The target is a VapC family toxin from a type II toxin-antitoxin system of Micromonospora. The site is a largely helical surface, with hydrophobic side chains bordered by polar loops and glutamates. All structures and outcomes here are computed, and none comes from an experiment.

The target sequence: MSVIPRQRSAVIVDTGPLVALINNNDEHHAACAEWLETILARRRTLVIPMPIVTEVCYLLAKTAGSGLEAMFLEELARTPAHFSLFTLGRSDFARMASLIRKYADLPLGIADAAVVVTAERFNTTEIATIDHRMAKVVKVNDRDPIVAVP

The starting design, a 92-residue minibinder: SARVMFLGLQAMSLVQSVPPNAPRREIRRALRLFKERMRQLRRIRRATDDPDVKERARENRRLNKRALRRYLRQVGDPDFAEEMRDVLEEDD

Predicted structure:
Amino acid sequence: MSVIPRQRSAVIVDTGPLVALINNNDEHHAACAEWLETILARRRTLVIPMPIVTEVCYLLAKTAGSGLEAMFLEELARTPAHFSLFTLGRSDFARMASLIRKYADLPLGIADAAVVVTAERFNTTEIATIDHRMAKVVKVNDRDPIVAVP
Amino acid sequence: SARVMFLGLQAMSLVQSVPPNAPRREIRRALRLFKERMRQLRRIRRATDDPDVKERARENRRLNKRALRRYLRQVGDPDFAEEMRDVLEEDD
Repeated sequence: MSVIPRQRSAVIVDTGPLVALINNNDEHHAACAEWLETILARRRTLVIPMPIVTEVCYLLAKTAGSGLEAMFLEELARTPAHFSLFTLGRSDFARMASLIRKYADLPLGIADAAVVVTAERFNTTEIATIDHRMAKVVKVNDRDPIVAVP
Repeated sequence: SARVMFLGLQAMSLVQSVPPNAPRREIRRALRLFKERMRQLRRIRRATDDPDVKERARENRRLNKRALRRYLRQVGDPDFAEEMRDVLEEDD
């Protein structure tokens, strides 16, 4: 079995930190901005699951308008050195459904399930999130605790 | 670069989320933060050797200047337009 150090290569990014980075008034803005600087200094890869893109766009359009969400998409279309976009396939949907059933009492939502499956696909436990409910309960590959950042 | 990306998005957010009829203190704060982000973009453009980063910073500044002009028209207060004139006149 090939061993790739989990915390070295990728951090899976949830909606919260992205919105916090963009919204100057978000209570988590300063913490997420500081965290982003550590990612850049360490040359880490940020992986954004595609359902997170949809959710960020929804929130940006709702709170600011179509100009901001369009700009967010334009920035993603330019392949940033530190970002990777991840598109879920059929086997990922099956795994997400399994996770949603397993964590129904939480509950685990579709976006959270996508983040967990993406972490499994990238062989990492490090997830950028401001929602600690999921991070305290959900296990990556049904065994490994989530390392929540910042 | 991710820094250029988020600086541009932060500036855009300020002139799209703060209503044109907000209290004057809130508008002034938003414009002060907007100016700071625009100047950080300019500093990165000037400091970097990477032509793609330079062009992205220029593009983000141009887009944000258009949004700022639109916002200042909606606010309709010439004092704010005058406060932001230096940012609008800076080269990208």

The binder lays helix 1 across target L21, I22, L68, M71, F72 and F83, with helices 2 and 3 on either flank. Every substitution is in the binder, and each mutant is made from the best design so far, the current lead.

Q: Binder L14 rests against target N24, and binder R29 hydrogen-bonds to target N25. Should L14Y with R29H go into affinity maturation?

A: No; predicted binding falls sharply. The tyrosine gains a hydrogen bond to target N24, but the histidine makes no lasting contact, and binder Q10 loses its backbone hydrogen bond to N24. The grip on this loop probably loosens overall.

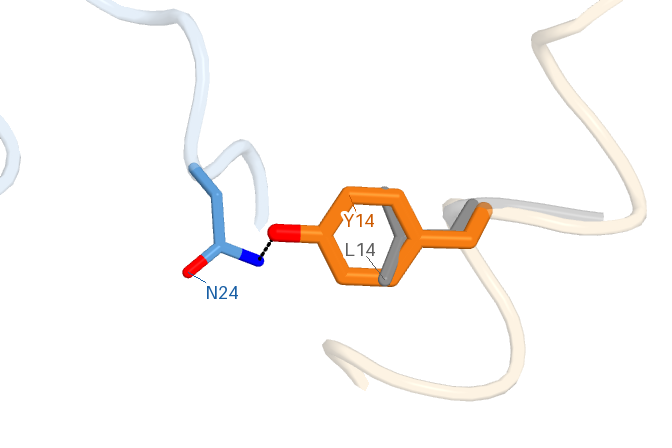
L14Y beside target N24, with the old side chain gray, the new one orange and target residues blue. Only one of the repeated predictions is pictured each time, with dashes for its possible hydrogen bonds; only those that persist from model to model count as bonds in the text.

Q: Binder L9 sits among target I22, L68, M71 and F72, while binder N64 grazes M71. Is L9E with N64E predicted to be a better binder, a worse one or equivalent?

A: A far worse one. The mutant cannot be placed reliably on the target. Burying a carboxylate among hydrophobic side chains is costly, so L9E is the likelier cause, though it is not tested alone.

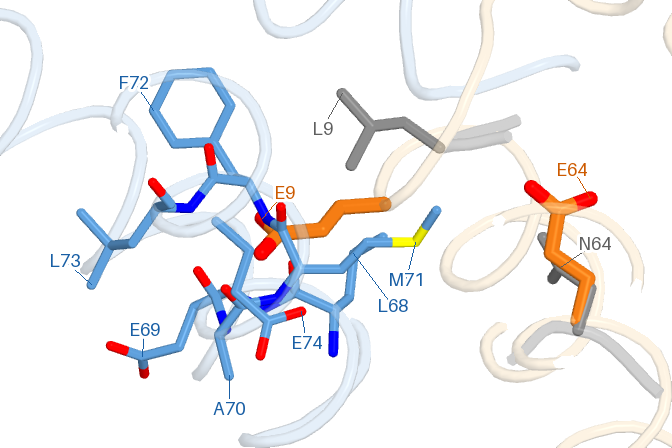
L9E and N64E, overlaid on the earlier pose, near target L68, M71 and F72.

Q: Binder S13 touches target L68, and binder L63, on helix 3, leans on target M71. Do S13T and L63Y undermine what the current lead does well?

A: Yes, and badly, according to the prediction. The tyrosine keeps the M71 contact, but the threonine only brushes target I22 and L68, and binder Q16, S17 and N60 each lose a contact. A side chain branched so near the backbone may sit awkwardly at 13.

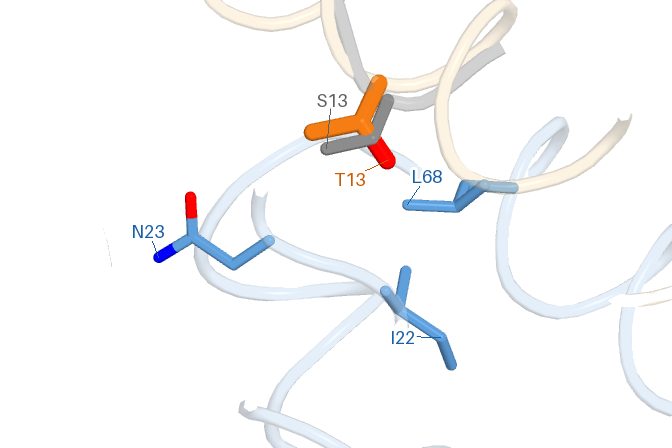
S13T with target I22, N23 and L68.

Q: Binder G8 lies just within reach of target M71, and binder R29 bonds to target N25. Is predicted binding worse or better with G8N and R29Y?

A: Much worse. The asparagine meets M71 and hydrogen-bonds to target E75, but binder R56 loses its salt bridge to that glutamate, and the tyrosine hardly reaches N25. The new bond may simply displace an old one while the other flank weakens.

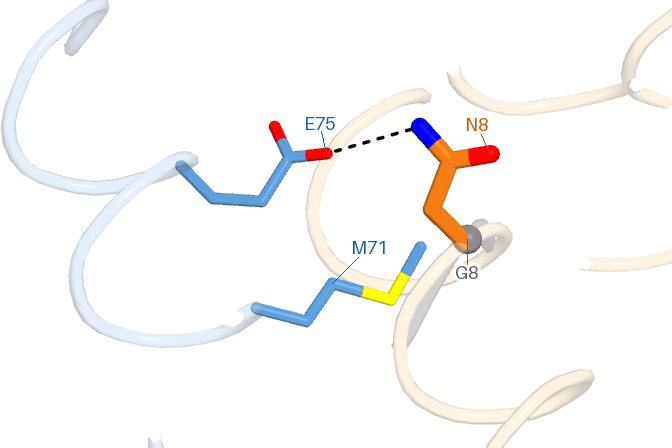
G8N with target M71 and E75.

Q: Binder L14 lies against target N24, and binder L63 against target M71. Do L14T and L63Y belong in a maturation round?

A: They are optional; predicted binding is about the same, and the lead stays. The threonine skims N24, and the tyrosine holds on to M71. Since L63Y is tolerated here, suspicion for the earlier drop shifts toward S13T.

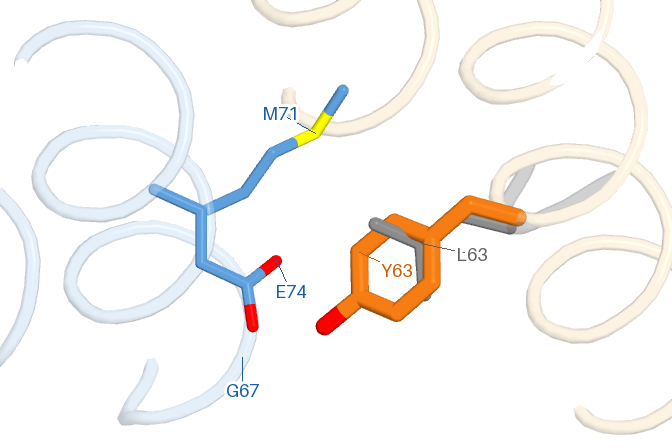
L63Y near target G67, M71 and E74.

Q: Binder A2 touches target L40 and F83, and binder F6 nestles among target L18, L21, I22, L36 and F83. How does A2S with F6I rate: better, worse or equivalent?

A: Worse, by prediction. Both new residues lose F83, and the isoleucine also gives up L18 and I22, though it reaches target E37. Binder M5 slips off target F72. Isoleucine probably cannot fill the space that the aromatic ring occupies.

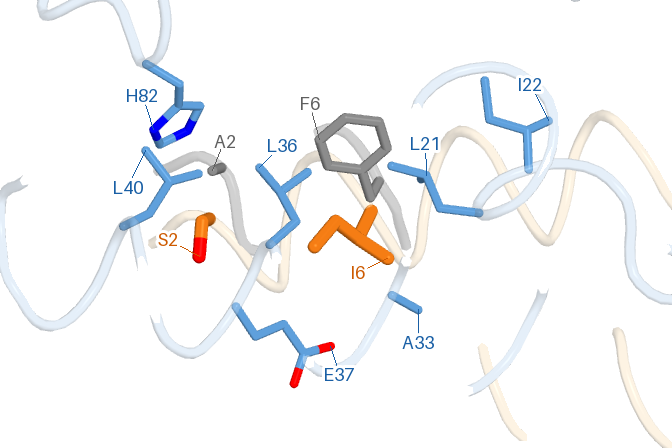
F6I and A2S among target L21, I22, L36, E37 and L40.

Q: Binder S13 touches target L68, while binder R56 forms a salt bridge with target E75 but lies against the like-charged target R78. Do S13F and R56Q set the lead back?

A: No, they improve its predicted binding, and this mutant becomes the current lead. The phenylalanine spans target I22, N23, A64 and L68. The glutamine hydrogen-bonds to E75 and still touches R78, now without repulsion. Either change could explain the gain, which comes despite binder Q10 losing its backbone bond to target N24.

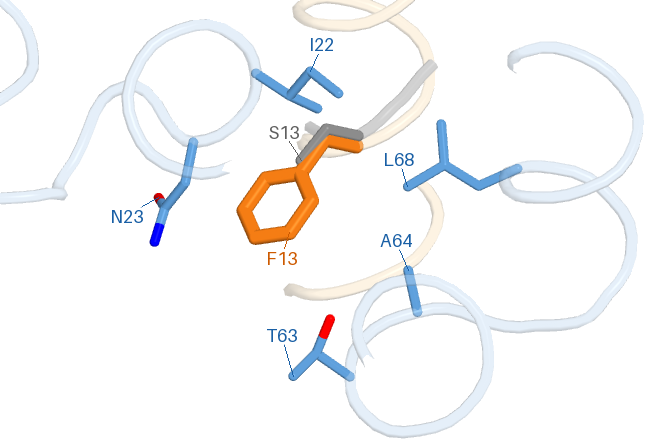
S13F among target I22, N23, T63, A64 and L68.

Q: Binder Q16 touches target A64 and hydrogen-bonds to the backbone of target L68; binder N60 touches target M71. Does binding come out worse or better with Q16S and N60Y?

A: Far worse, as modelled. The serine keeps A64 but loses the hydrogen bond. The tyrosine contacts M71 and bonds to target E75, while binder L63 loses M71 and binder M5 loses target L76. The bulky ring may be crowding its neighbours.

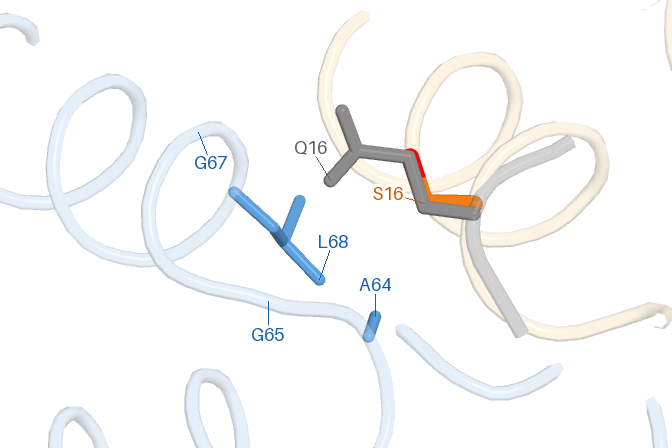
Q16S beside target A64, G65, G67 and L68.

Q: Binder M5 contacts target F72, E75, L76, T79 and F83, binder F6 fills its hydrophobic pocket, and binder L14 grazes target N24. Should M5F, F6L and L14I go forward to maturation?

A: No; they are predicted to weaken binding greatly. The new phenylalanine keeps most of methionine's partners, but the leucine at 6 retains only target L21 and L36, and the isoleucine loses touch with the target. As with F6I, an underfilled pocket is a plausible cause.

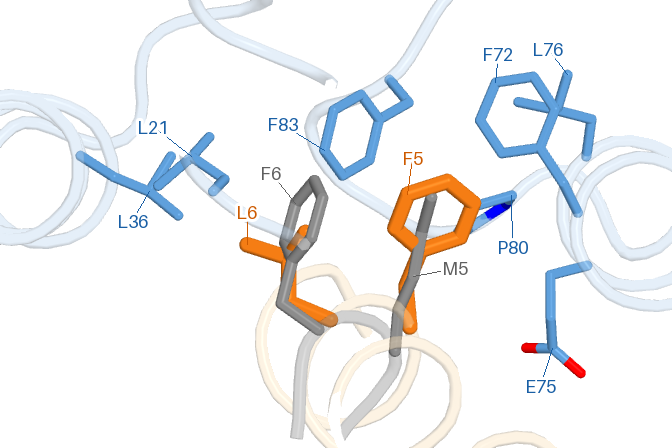
M5F and F6L with target L21, L36, F72, L76 and F83.

Q: Binder M12 covers target L68 and M71, and binder L63 also meets M71. Is M12E with L63W expected to bind better, worse or equally?

A: Much worse. The glutamate lies on the same residues, the tryptophan adds target G67, and binder Q16 loses its backbone partner at L68. A charge against hydrophobic surface, on a side of the target already rich in glutamate, is the likely problem, though tryptophan's bulk may contribute.

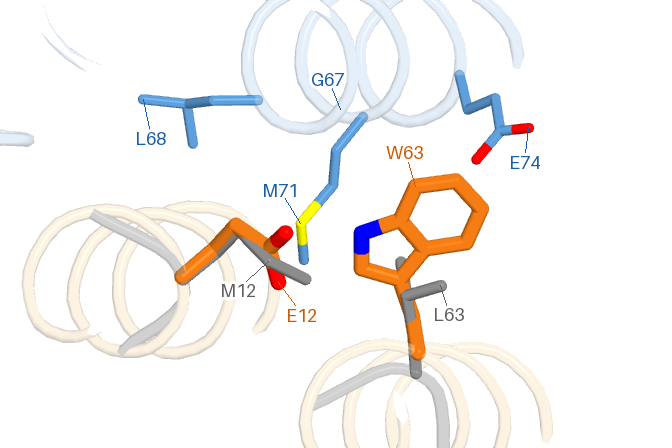
M12E and L63W with target G67, L68, M71 and E74.

Q: Binder M5 lies in the patch around target F72 and F83. Binder Q10 hydrogen-bonds to the backbone of target L21 and touches I22 and N24. Do M5N and Q10T erode the lead's strengths?

A: Yes, predicted binding suffers severely, and no dependable arrangement of the complex emerges. Asparagine is probably too short and polar for the patch, and threonine too short to reach the L21 backbone.

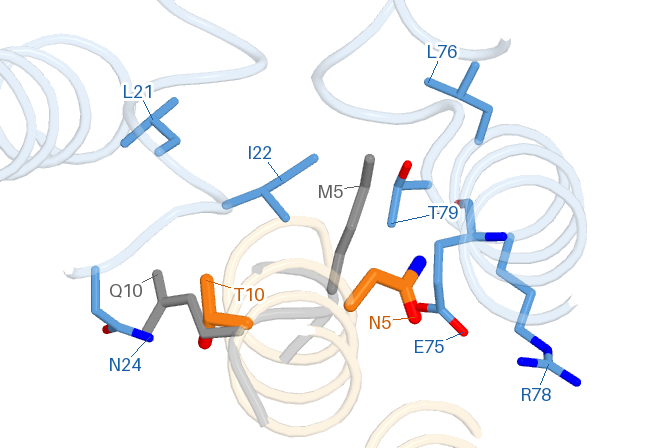
M5N and Q10T, superimposed on the earlier pose, near target L21, I22, N24, E75 and L76.

Q: Binder F6 occupies the pocket by target L21 and L36, binder R29 bonds to target N25, and binder E59 just reaches target R78. Is predicted binding worse or better with F6N, R29Q and E59R?

A: Far worse, with the binder's position left uncertain. A small amide in place of the ring probably forfeits hydrophobic burial. Arginine at 59 could also repel R78, and the three effects cannot be separated.

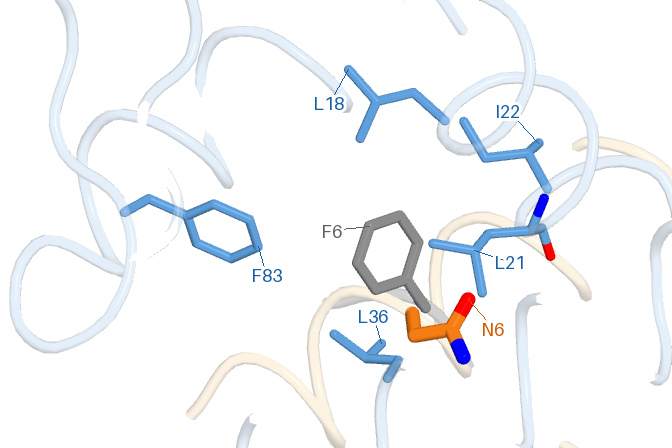
F6N with target L18, L21, I22, L36 and F83.

Q: Binder R3 makes a salt bridge with target E37 and leans on L40; binder L9 contacts target I22, M71 and F72. Are R3N and L9Q worth taking into maturation?

A: No; the predicted loss is large, and the docking is unreliable. Glutamine at 9 fares as badly as glutamate did, suggesting that even uncharged polarity is unwelcome there. Removing the charge that pairs with E37 may add to the loss.

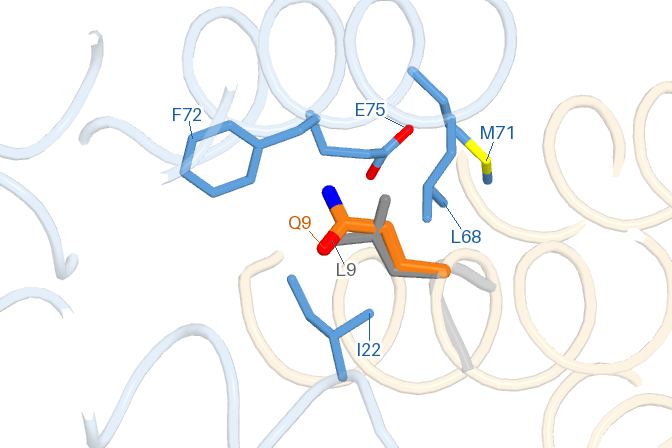
L9Q, laid onto the earlier pose, among target I22, L68, M71 and F72.

Q: Binder R3 pairs with target E37, binder M5 lies against target F72 and F83, and binder Q10 bonds to the target L21 backbone. Do R3E, M5H and Q10Y make a better, worse or equivalent binder?

A: A much worse one, by prediction, with no trustworthy placement. Each is a plausible cause: glutamate would repel E37, histidine brings polarity to a hydrophobic patch, and tyrosine may not fit where glutamine does.

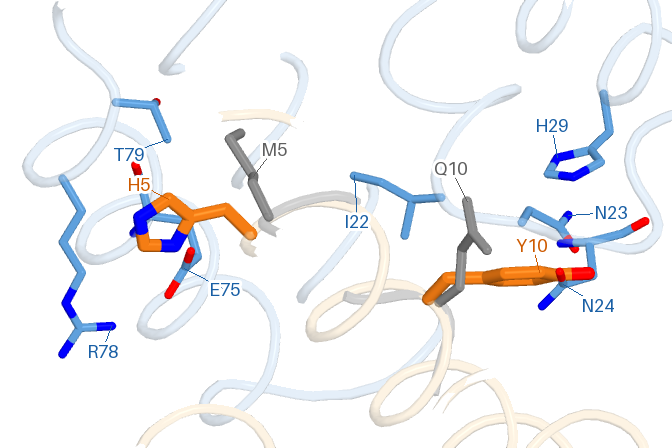
M5H and Q10Y, overlaid on the earlier pose, near target I22, N24, H29, E75 and T79.

Q: Binder A2 touches target L40 and F83, binder R3 bridges to target E37, and binder L9 sits by target I22, M71 and F72. Do A2R, R3Y and L9R undercut the lead?

A: Yes, heavily in the prediction, which again leaves the binding mode unresolved. Negative, neutral polar and positive residues at 9 have now all accompanied this result. That points to a need for a hydrophobic side chain, although other substitutions are always present.

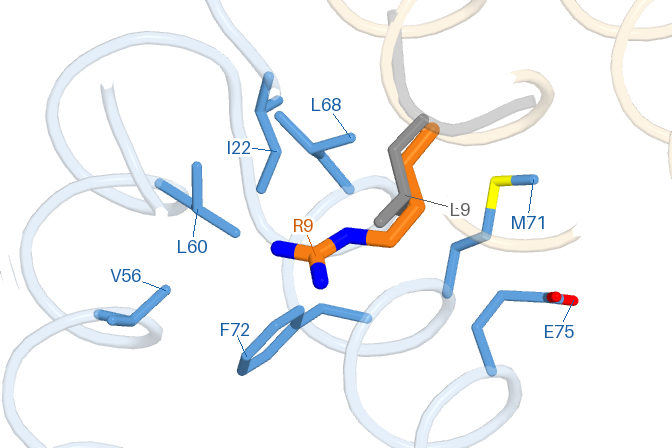
L9R, superimposed on the earlier pose, among target I22, L68, M71, F72 and E75.

Q: Binder Q16 contacts target A64 and the L68 backbone, binder L63 leans on target M71, and binder A81, on helix 4, makes no lasting contact. Is computed binding worse or better with Q16N, L63R and A81T?

A: Better, and this mutant becomes the current lead. The arginine keeps M71 and forms salt bridges with target E74 and E75, despite nearby target R78. Binder N60 trades its M71 contact for a bond to E75, and binder Q10 regains its backbone bond to target N24. The threonine stays off the target. The asparagine keeps only A64, so the bond to L68 appears dispensable and is unlikely to explain the Q16S mutant's drop by itself. The salt bridges are the likeliest source of the gain, though L63R is not isolated.

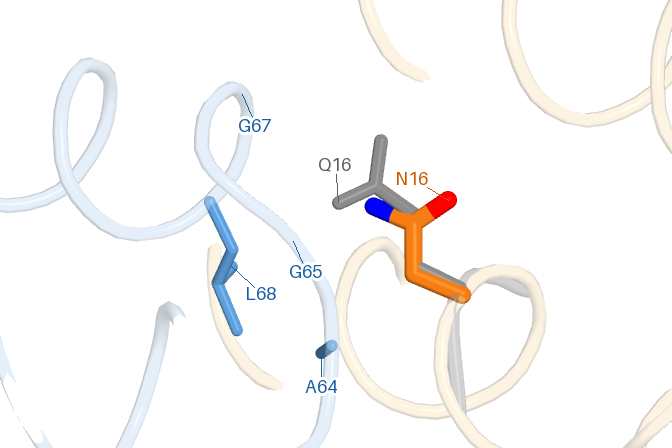
Q16N beside target A64, G65, G67 and L68.

Q: Binder A2 touches target L40 and F83, while binder R39, on helix 2, has no stable partner on the target. Should A2L and R39H enter maturation?

A: They are optional; predicted binding is essentially unchanged, and the lead stays. The leucine adds target L46 and H82, but binder M5 loses target L76 and T79, and binder Q10 loses some contact with target N24. The histidine remains off the target. Gains and losses may cancel.

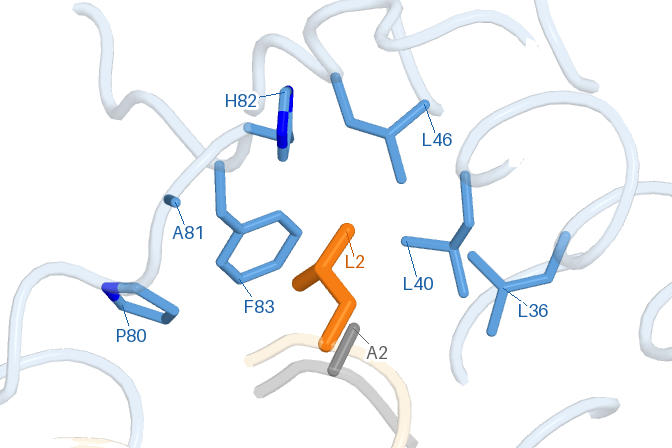
A2L with target L40, L46, H82 and F83.

The best design overall carries S13F, Q16N, R56Q, L63R and A81T. It is predicted to bind better than the start, through a confidently modelled interface.

Its sequence: SARVMFLGLQAMFLVNSVPPNAPRREIRRALRLFKERMRQLRRIRRATDDPDVKEQARENRRRNKRALRRYLRQVGDPDFTEEMRDVLEEDD

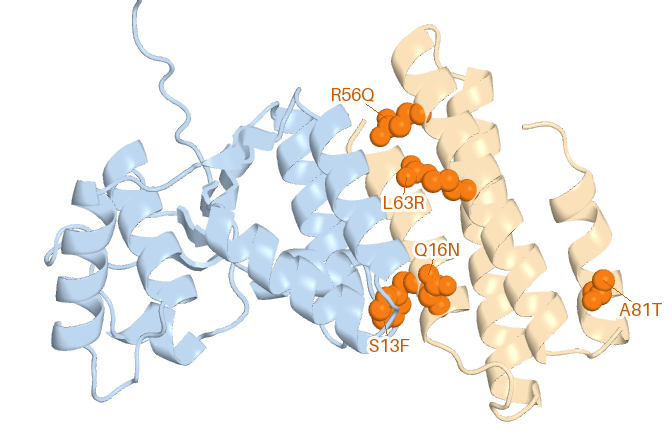
The final complex, target pale blue and binder pale orange, with side chains that differ from the start as orange spheres.

What does this target want from a binder? Substitutions always come in groups here, so individual preferences are inferences. The predictions favor a hydrophobic face on binder helix 1: methionine at 5 against target F72 and F83, phenylalanine at 6 by L21 and L36, leucine at 9 between I22 and F72, methionine at 12 over L68 and M71, and phenylalanine at 13 spanning I22 and A64.

Around that face, they favor keeping binder R3 for target E37, binder Q10 for the target L21 backbone, and binder R29 and R37 for the target's N24–N25 loop. On helix 3, they favor neutral glutamine at 56 beside target R78, asparagine at 60 for target E75, and arginine at 63 reaching E74 and E75. Binder positions 2, 14 and 16 tolerate some change.

The predictions argue against polar or charged replacements at 5, 9 and 12, smaller side chains at 6, and giving up established polar contacts at 3, 10 and 29 in exchange for new ones elsewhere.